Antibody Fv designs against a Hymenobacter DUF4296 domain-containing protein

Target sequence: MKNRFVLLLFLLSGIVGACQKPEDVVPPRQLVPQNKMVSLLADIHILESRVDAAALPTDSARALFRQQQQQLFKRYDVTDSSFRQSYRYYAVHGKDLDDIYKTVVDTLSKREIRLGGHPE

Starting Fv, numbered sequentially along each chain: VH: QVQLQQSGPRLVRPSQTLSLTCAISGDSISSRLSLSSWIRQSPSRGLEWLGRTNSYYSRNDDYAVSVKSRITVNPDTSRNQFTLQLNSVTPEDTALYYCAREYRFFLFWPSHILYWGQGTLVTVSS VL: QSALTQPASVSGSPGQSITISCTGTSSDVGSDDDVSWYQQHPDKAPKVLLYEVNIRASGVSSRFSGSKSGNTASLTISGLQAEDQADYHCSSYGKYGIIVFGGGTKLTVL

Predicted complex (target, then binder):
Amino acid sequence: MKNRFVLLLFLLSGIVGACQKPEDVVPPRQLVPQNKMVSLLADIHILESRVDAAALPTDSARALFRQQQQQLFKRYDVTDSSFRQSYRYYAVHGKDLDDIYKTVVDTLSKREIRLGGHPE
Amino acid sequence: QVQLQQSGPRLVRPSQTLSLTCAISGDSISSRLSLSSWIRQSPSRGLEWLGRTNSYYSRNDDYAVSVKSRITVNPDTSRNQFTLQLNSVTPEDTALYYCAREYRFFLFWPSHILYWGQGTLVTVSS
Amino acid sequence: QSALTQPASVSGSPGQSITISCTGTSSDVGSDDDVSWYQQHPDKAPKVLLYEVNIRASGVSSRFSGSKSGNTASLTISGLQAEDQADYHCSSYGKYGIIVFGGGTKLTVL
Repeated sequence: MKNRFVLLLFLLSGIVGACQKPEDVVPPRQLVPQNKMVSLLADIHILESRVDAAALPTDSARALFRQQQQQLFKRYDVTDSSFRQSYRYYAVHGKDLDDIYKTVVDTLSKREIRLGGHPE
Repeated sequence: QVQLQQSGPRLVRPSQTLSLTCAISGDSISSRLSLSSWIRQSPSRGLEWLGRTNSYYSRNDDYAVSVKSRITVNPDTSRNQFTLQLNSVTPEDTALYYCAREYRFFLFWPSHILYWGQGTLVTVSS
Repeated sequence: QSALTQPASVSGSPGQSITISCTGTSSDVGSDDDVSWYQQHPDKAPKVLLYEVNIRASGVSSRFSGSKSGNTASLTISGLQAEDQADYHCSSYGKYGIIVFGGGTKLTVL
């Protein structure tokens, strides 16, 4: 059921943050460190895949994703605001986001192998 | 760099189908993190979001309740464009129609309208 | 009737600051940080100023800032300039993933 196309799309540039010049984006007060960002992003993309596989109506899928994402933020001791601002900061500094996502892709590949017969 | 160019007729008769086209340059319609939408503007109702196509999950496009029974937004990935079809129009559908591109970070994250087409004034009258 | 409430008009003099409100419900403005603001000059398409409450779009002056408290979002324009005279619209995600707009605010620079 779950396709590998999710990993292919992670490397796309040109999202909202990438349209801003680096000097126009101030680092957030609580910048999420890159290593924590990698782990958090990996878990968020796994959550995306699980919600997508549930084939829920759109409103139900959004509600479930939001609820579970808040649990991830709490587990990682980050706020929604600090995550959003940190992601945009790394996105504007494009090389940083590319480095993060190279590691995220590797992490997801390892988790896919490990998760093939085991729960996360 | 992303540009949206609209085309289509400016006069439509009541009960006919309003069809508009939006061509995208500087970005791909097939991006998982982008969506294609239509908005209209009239003096009486202001800005009114009509609907979007999610080309990645096109099985469940989103439409505003007010037009849901009459509207379709269709991607044409081979031409990098998308269309609006609004069936059974009445004079109340007279408006300035905009195509737009919405962007999101994650599949289920709220999207934001970042780019607008130039607008097409469509008059529905006999 | 627009889903979000904005004042019909506001005015200010050059150099002043003005604030435009956008009031919705707990299901839209109050639900998530998904409020956007658009500037529209006469006979032009809207242009995004802010998204996610307070994030400026590329090329938008730092004179534009946004905030939200409860079910009300606010756009503040500091150091008002003649070119700021325009219509200003807010939007938010509503129920069923649709986007809802405010009625718009005409800003006059005196």

Every structure and binding outcome here is a computed prediction, not a measurement.

Design 1. VH R32->I with VL E52->K produced far looser predicted binding than the starting Fv, which remained the working design. VH R32 had formed a salt bridge with target E48, and VL E52 with target R84 and R88. The variant could not be placed reliably, but lost charge pairing and a lysine facing two arginines were plausible causes.

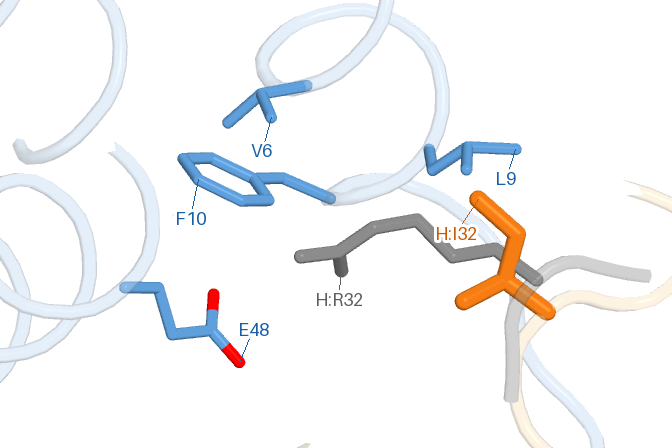
VH R32->I is overlaid on the earlier pose near target L9, F10 and E48, with the old side chain gray, the new one orange and target residues blue. The close-ups each come from a single predicted structure, whose polar contacts are dashed; a bond that most other predictions lack is treated as absent in the text.

Design 2. Predicted binding with VL Y51->M and VL E52->Q held about level, and neither was kept. Framework position VL 51 made no lasting contact either way. The glutamine lay against target R84 without the two salt bridges, suggesting that they were dispensable.

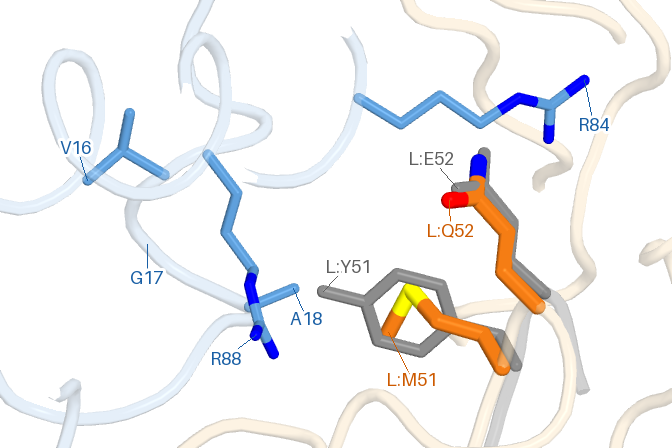
VL Y51->M and E52->Q are shown with target V16, R84 and R88.

Design 3. The VH R52->G and VH F108->S variant's predicted affinity was lower than the working design's, and it was dropped. Glycine removed a positive charge near target R62, while serine replaced a ring nestled against target E48, V51, D52, A61 and F65. No dependable pose emerged, but lost packing may have outweighed any relief from repulsion.

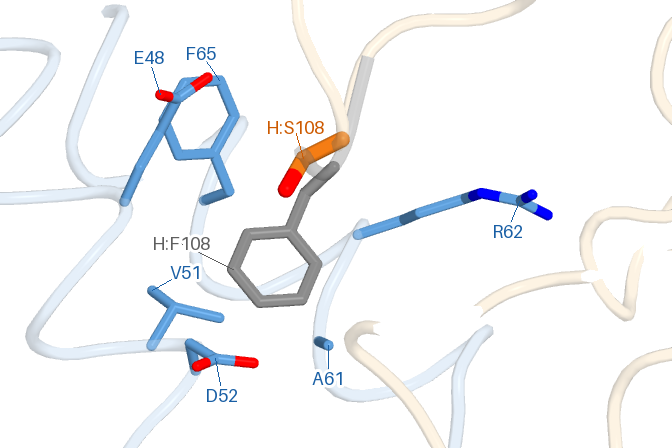
VH F108->S is shown among target E48, V51, D52, A61 and F65.

Design 4. VH H112->Y produced roughly equivalent predicted binding and was not kept. Although the pose shifted, neither side chain at this CDR-H3 position engaged the target consistently.

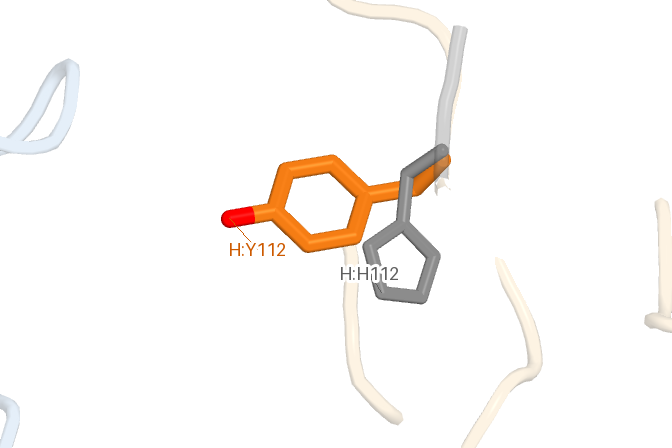
VH H112->Y is shown with no target residue close enough to draw.

Design 5. Modelled binding with VL Y51->W stayed about the same, leaving the working design unchanged. The larger ring reached target C19, while VH R32 and F105 picked up target L8 and L12, respectively. These extra contacts brought no evident benefit.

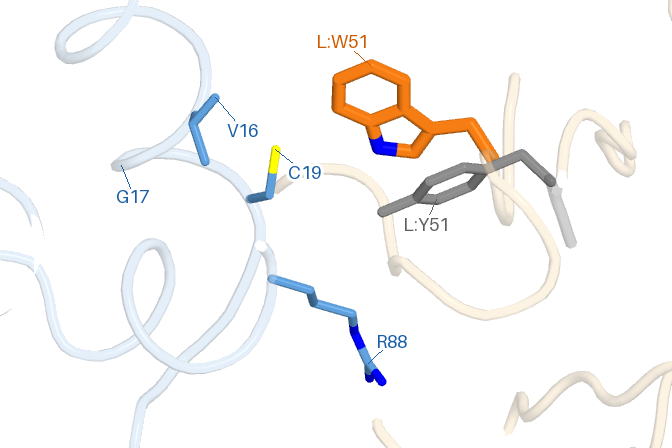
VL Y51->W is shown near target V16, C19 and R88.

Design 6. With VH F105->L and VL I55->V, predicted affinity was higher, and both entered the working design. The CDR-H3 leucine rested against target Y87, as phenylalanine had. The CDR-L2 valine kept contact with target R88 and added Q20. Smaller hydrophobic side chains may have fitted better, though neither substitution was tested alone.

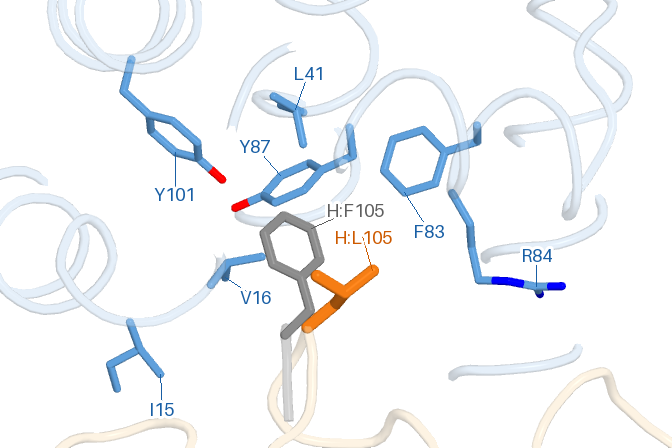
VH F105->L is shown near target F83, R84 and Y87.

Design 7. VH L33->K with VH L105->V produced looser predicted binding, and both were dropped. In CDR-H1, lysine gave up leucine's hydrophobic contact with target L12. VH V105 still met target Y87, but VL E52 lost its salt bridge to target R88. Either substitution could have been responsible.

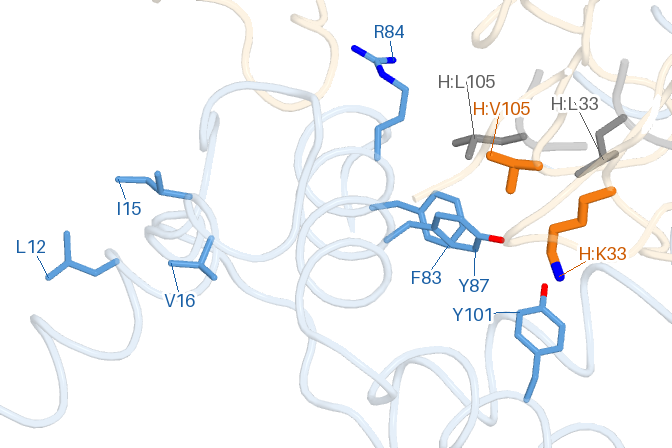
VH L33->K and L105->V are shown with target L12, I15 and Y87.

Design 8. Predicted binding with VL S31->R improved greatly, and the substitution was carried forward. The CDR-L1 serine had only grazed target R66, and placing another positive charge there did not explain the gain. Changes elsewhere may have contributed: VH Y57 moved its hydrogen bond from target D52 to E48, the VH S58 backbone bonded to target D52, and VH R52 no longer sat near target R62. VH R32, however, lost its salt bridge.

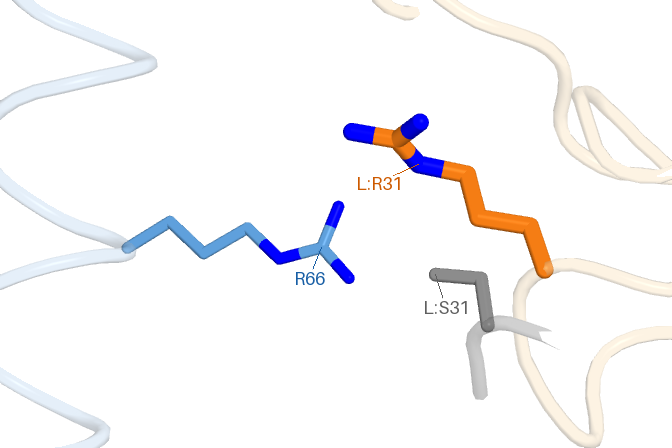
VL S31->R is shown beside target R66.

Design 9. The VH S28->K and VH S58->G variant's computed affinity was far lower, and it was discarded. VH position 28 had no stable contact before or after. Glycine lost the hydrogen bonds from VH S58 to target D52, and neighboring VH Y57 and R59 also lost contacts as the pose moved. Added flexibility may have loosened CDR-H2.

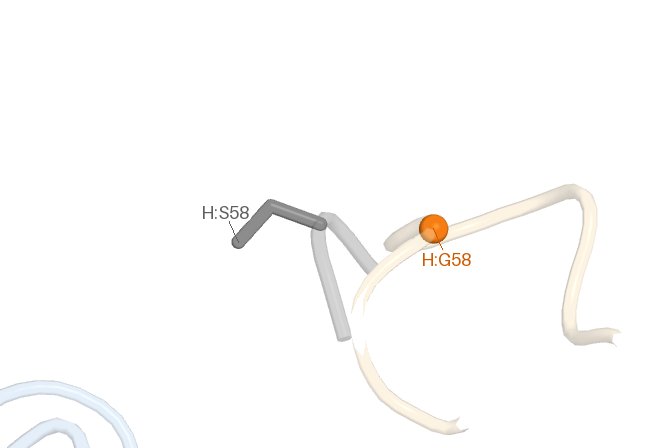
VH S58->G is shown with the earlier binder overlaid on the new pose and no target residue within drawing range.

Design 10. VH Y57->G produced looser modelled binding and was not kept. Tyrosine had hydrogen-bonded to target E48 and lain against both E48 and D52, whereas glycine held no contact. The pose shifted and VH R59 lost contacts with target D52, suggesting that the ring had helped seat CDR-H2.

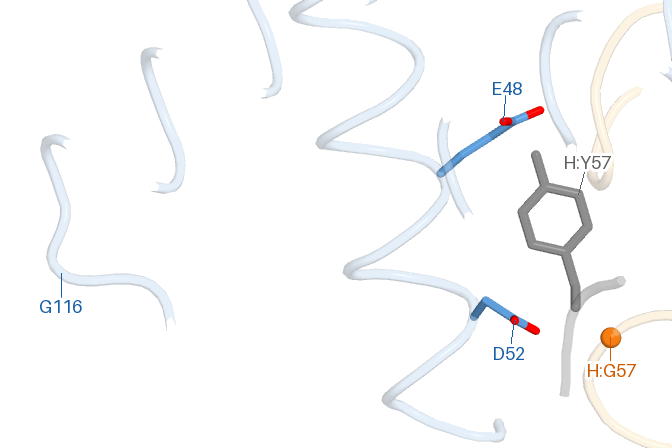
VH Y57->G is shown with target E48, D52 and G116.

Design 11. Predicted binding with VH F108->D and VL G97->E worsened sharply, and both were dropped. The phenylalanine had covered target V51, T58, A61, R62 and F65; in the altered pose, aspartate retained only F65. The CDR-L3 glutamate pressed against target R62, which glycine had just brushed. Putting a short acid on a largely hydrophobic patch was a likely cost, though not separately tested.

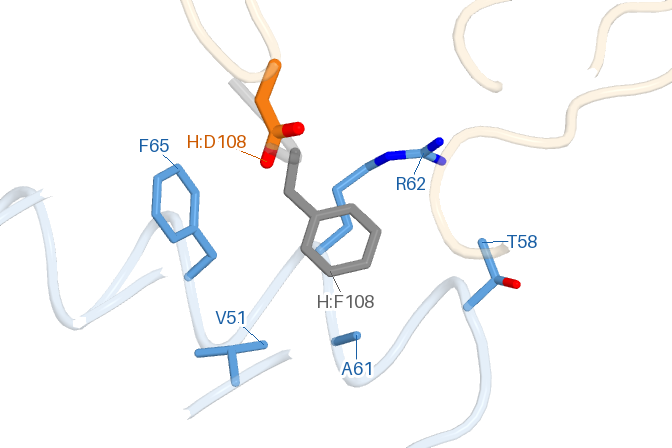
VH F108->D is shown among target V51, T58, A61, R62 and F65.

Design 12. The VH F106->I variant's predicted affinity was far lower, so phenylalanine stayed. Its ring had sat among target L41, I44, H45, E48 and F83. Isoleucine gained target F65 but lost L41 and H45, and the pose changed. The shorter, branched side chain probably filled this pocket poorly.

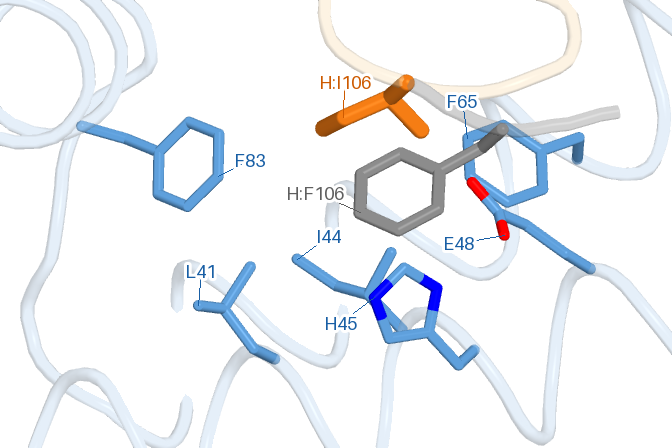
VH F106->I is shown among target L41, I44, H45, F65 and F83.

Design 13. VH F106->W with VL Y96->F produced far looser predicted binding, and neither was kept. Tryptophan lost target E48 and added F65 and Y87 as the pose moved and CDR-H2 lost hydrogen bonds. VL F96 stayed against target D59 and added a backbone hydrogen bond to it. The indole may have been too bulky, although the VL substitution could also have contributed.

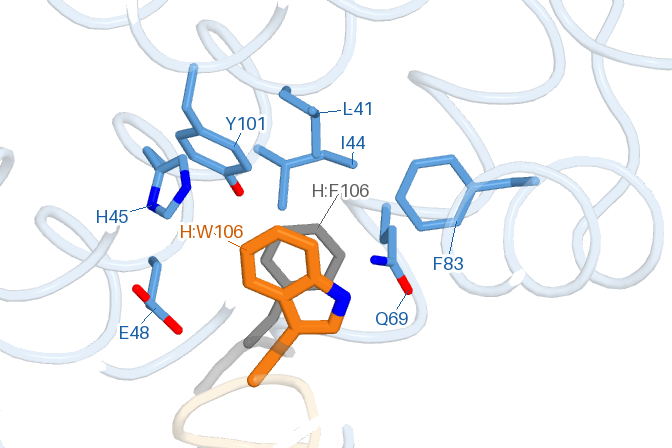
VH F106->W is shown among target L41, I44, H45, E48 and F83.

Design 14. Computed binding with VH H112->F and VL R31->S worsened greatly, and the pair was discarded. VH F112 made a new contact with target C19, while VL S31 made no regular contact where arginine had neighbored target R66. The pose shifted, and the CDR-H2 contacts gained in design 8 disappeared, pointing to the reversion as the likelier cause.

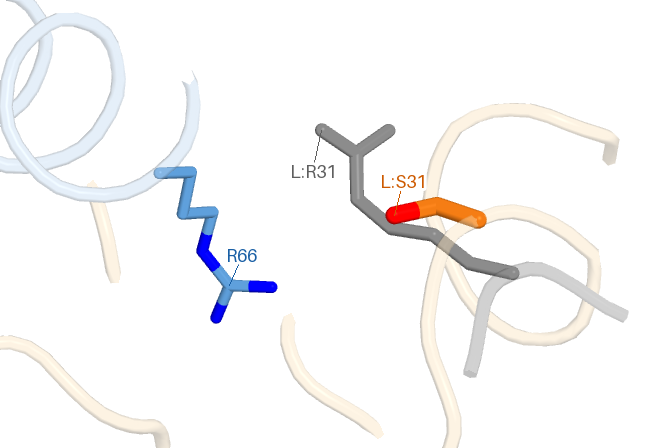
VL R31->S is shown beside target R66.

Design 15. With VH L107->Q and VH W109->E, predicted affinity was higher, and both were kept. Glutamine preserved the backbone hydrogen bond to target E48 and traded leucine's packing for a hydrogen bond to target D52. Tryptophan had lain against target Q69, F73 and R84; glutamate touched target F65 and formed a salt bridge with R84. These polar pairings may have offset the contacts VH Y57 lost as the pose shifted.

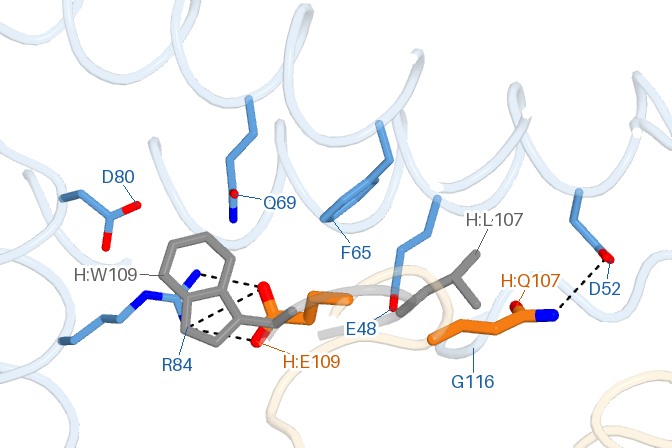
VH L107->Q and W109->E are shown with target E48, D52, F65 and R84.

Design 15 was the best overall, with a confidently modelled interface and far better predicted binding than the start. It carried VH F105->L, L107->Q and W109->E, plus VL S31->R and I55->V.

Final sequence: VH: QVQLQQSGPRLVRPSQTLSLTCAISGDSISSRLSLSSWIRQSPSRGLEWLGRTNSYYSRNDDYAVSVKSRITVNPDTSRNQFTLQLNSVTPEDTALYYCAREYRLFQFEPSHILYWGQGTLVTVSS VL: QSALTQPASVSGSPGQSITISCTGTSSDVGRDDDVSWYQQHPDKAPKVLLYEVNVRASGVSSRFSGSKSGNTASLTISGLQAEDQADYHCSSYGKYGIIVFGGGTKLTVL

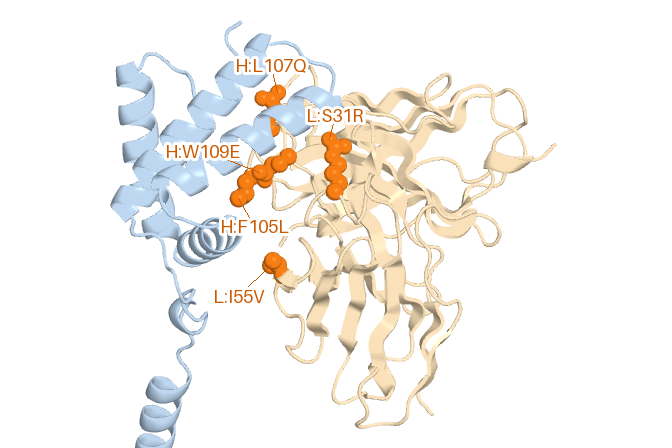
The whole complex is shown with the target pale blue, the binder pale orange and side chains that differ from the start as orange spheres.

The predictions favored an aromatic CDR-H3 core with polar partners around it. Phenylalanine suited VH 106, in the pocket around target L41, I44, H45 and F83, and VH 108, against target V51, A61 and F65. Beside them, VH L105 met target Y87, while VH Q107 and E109, tested only together, supplied a hydrogen bond to target D52 and an acid for target R84.

Around that core, the favored model paired VH R59 with target D52, VL D32 with target R62 and R66, and VL D34 with target R62. Arginine was preferred at VL 31 despite the nearby positive charges, possibly through its effect on the pose. Tyrosine was preferred to glycine at VH 57, although its partner ended up being target G116. VL 52 tolerated an acid or a neutral amide.

The predictions argued most directly against isoleucine at VH 106 and glycine at VH 57. On the weaker evidence of paired substitutions, they also disfavored tryptophan at VH 106, small polar or acidic residues at VH 108, glycine at VH 58, and lysine at VH 33 or VL 52.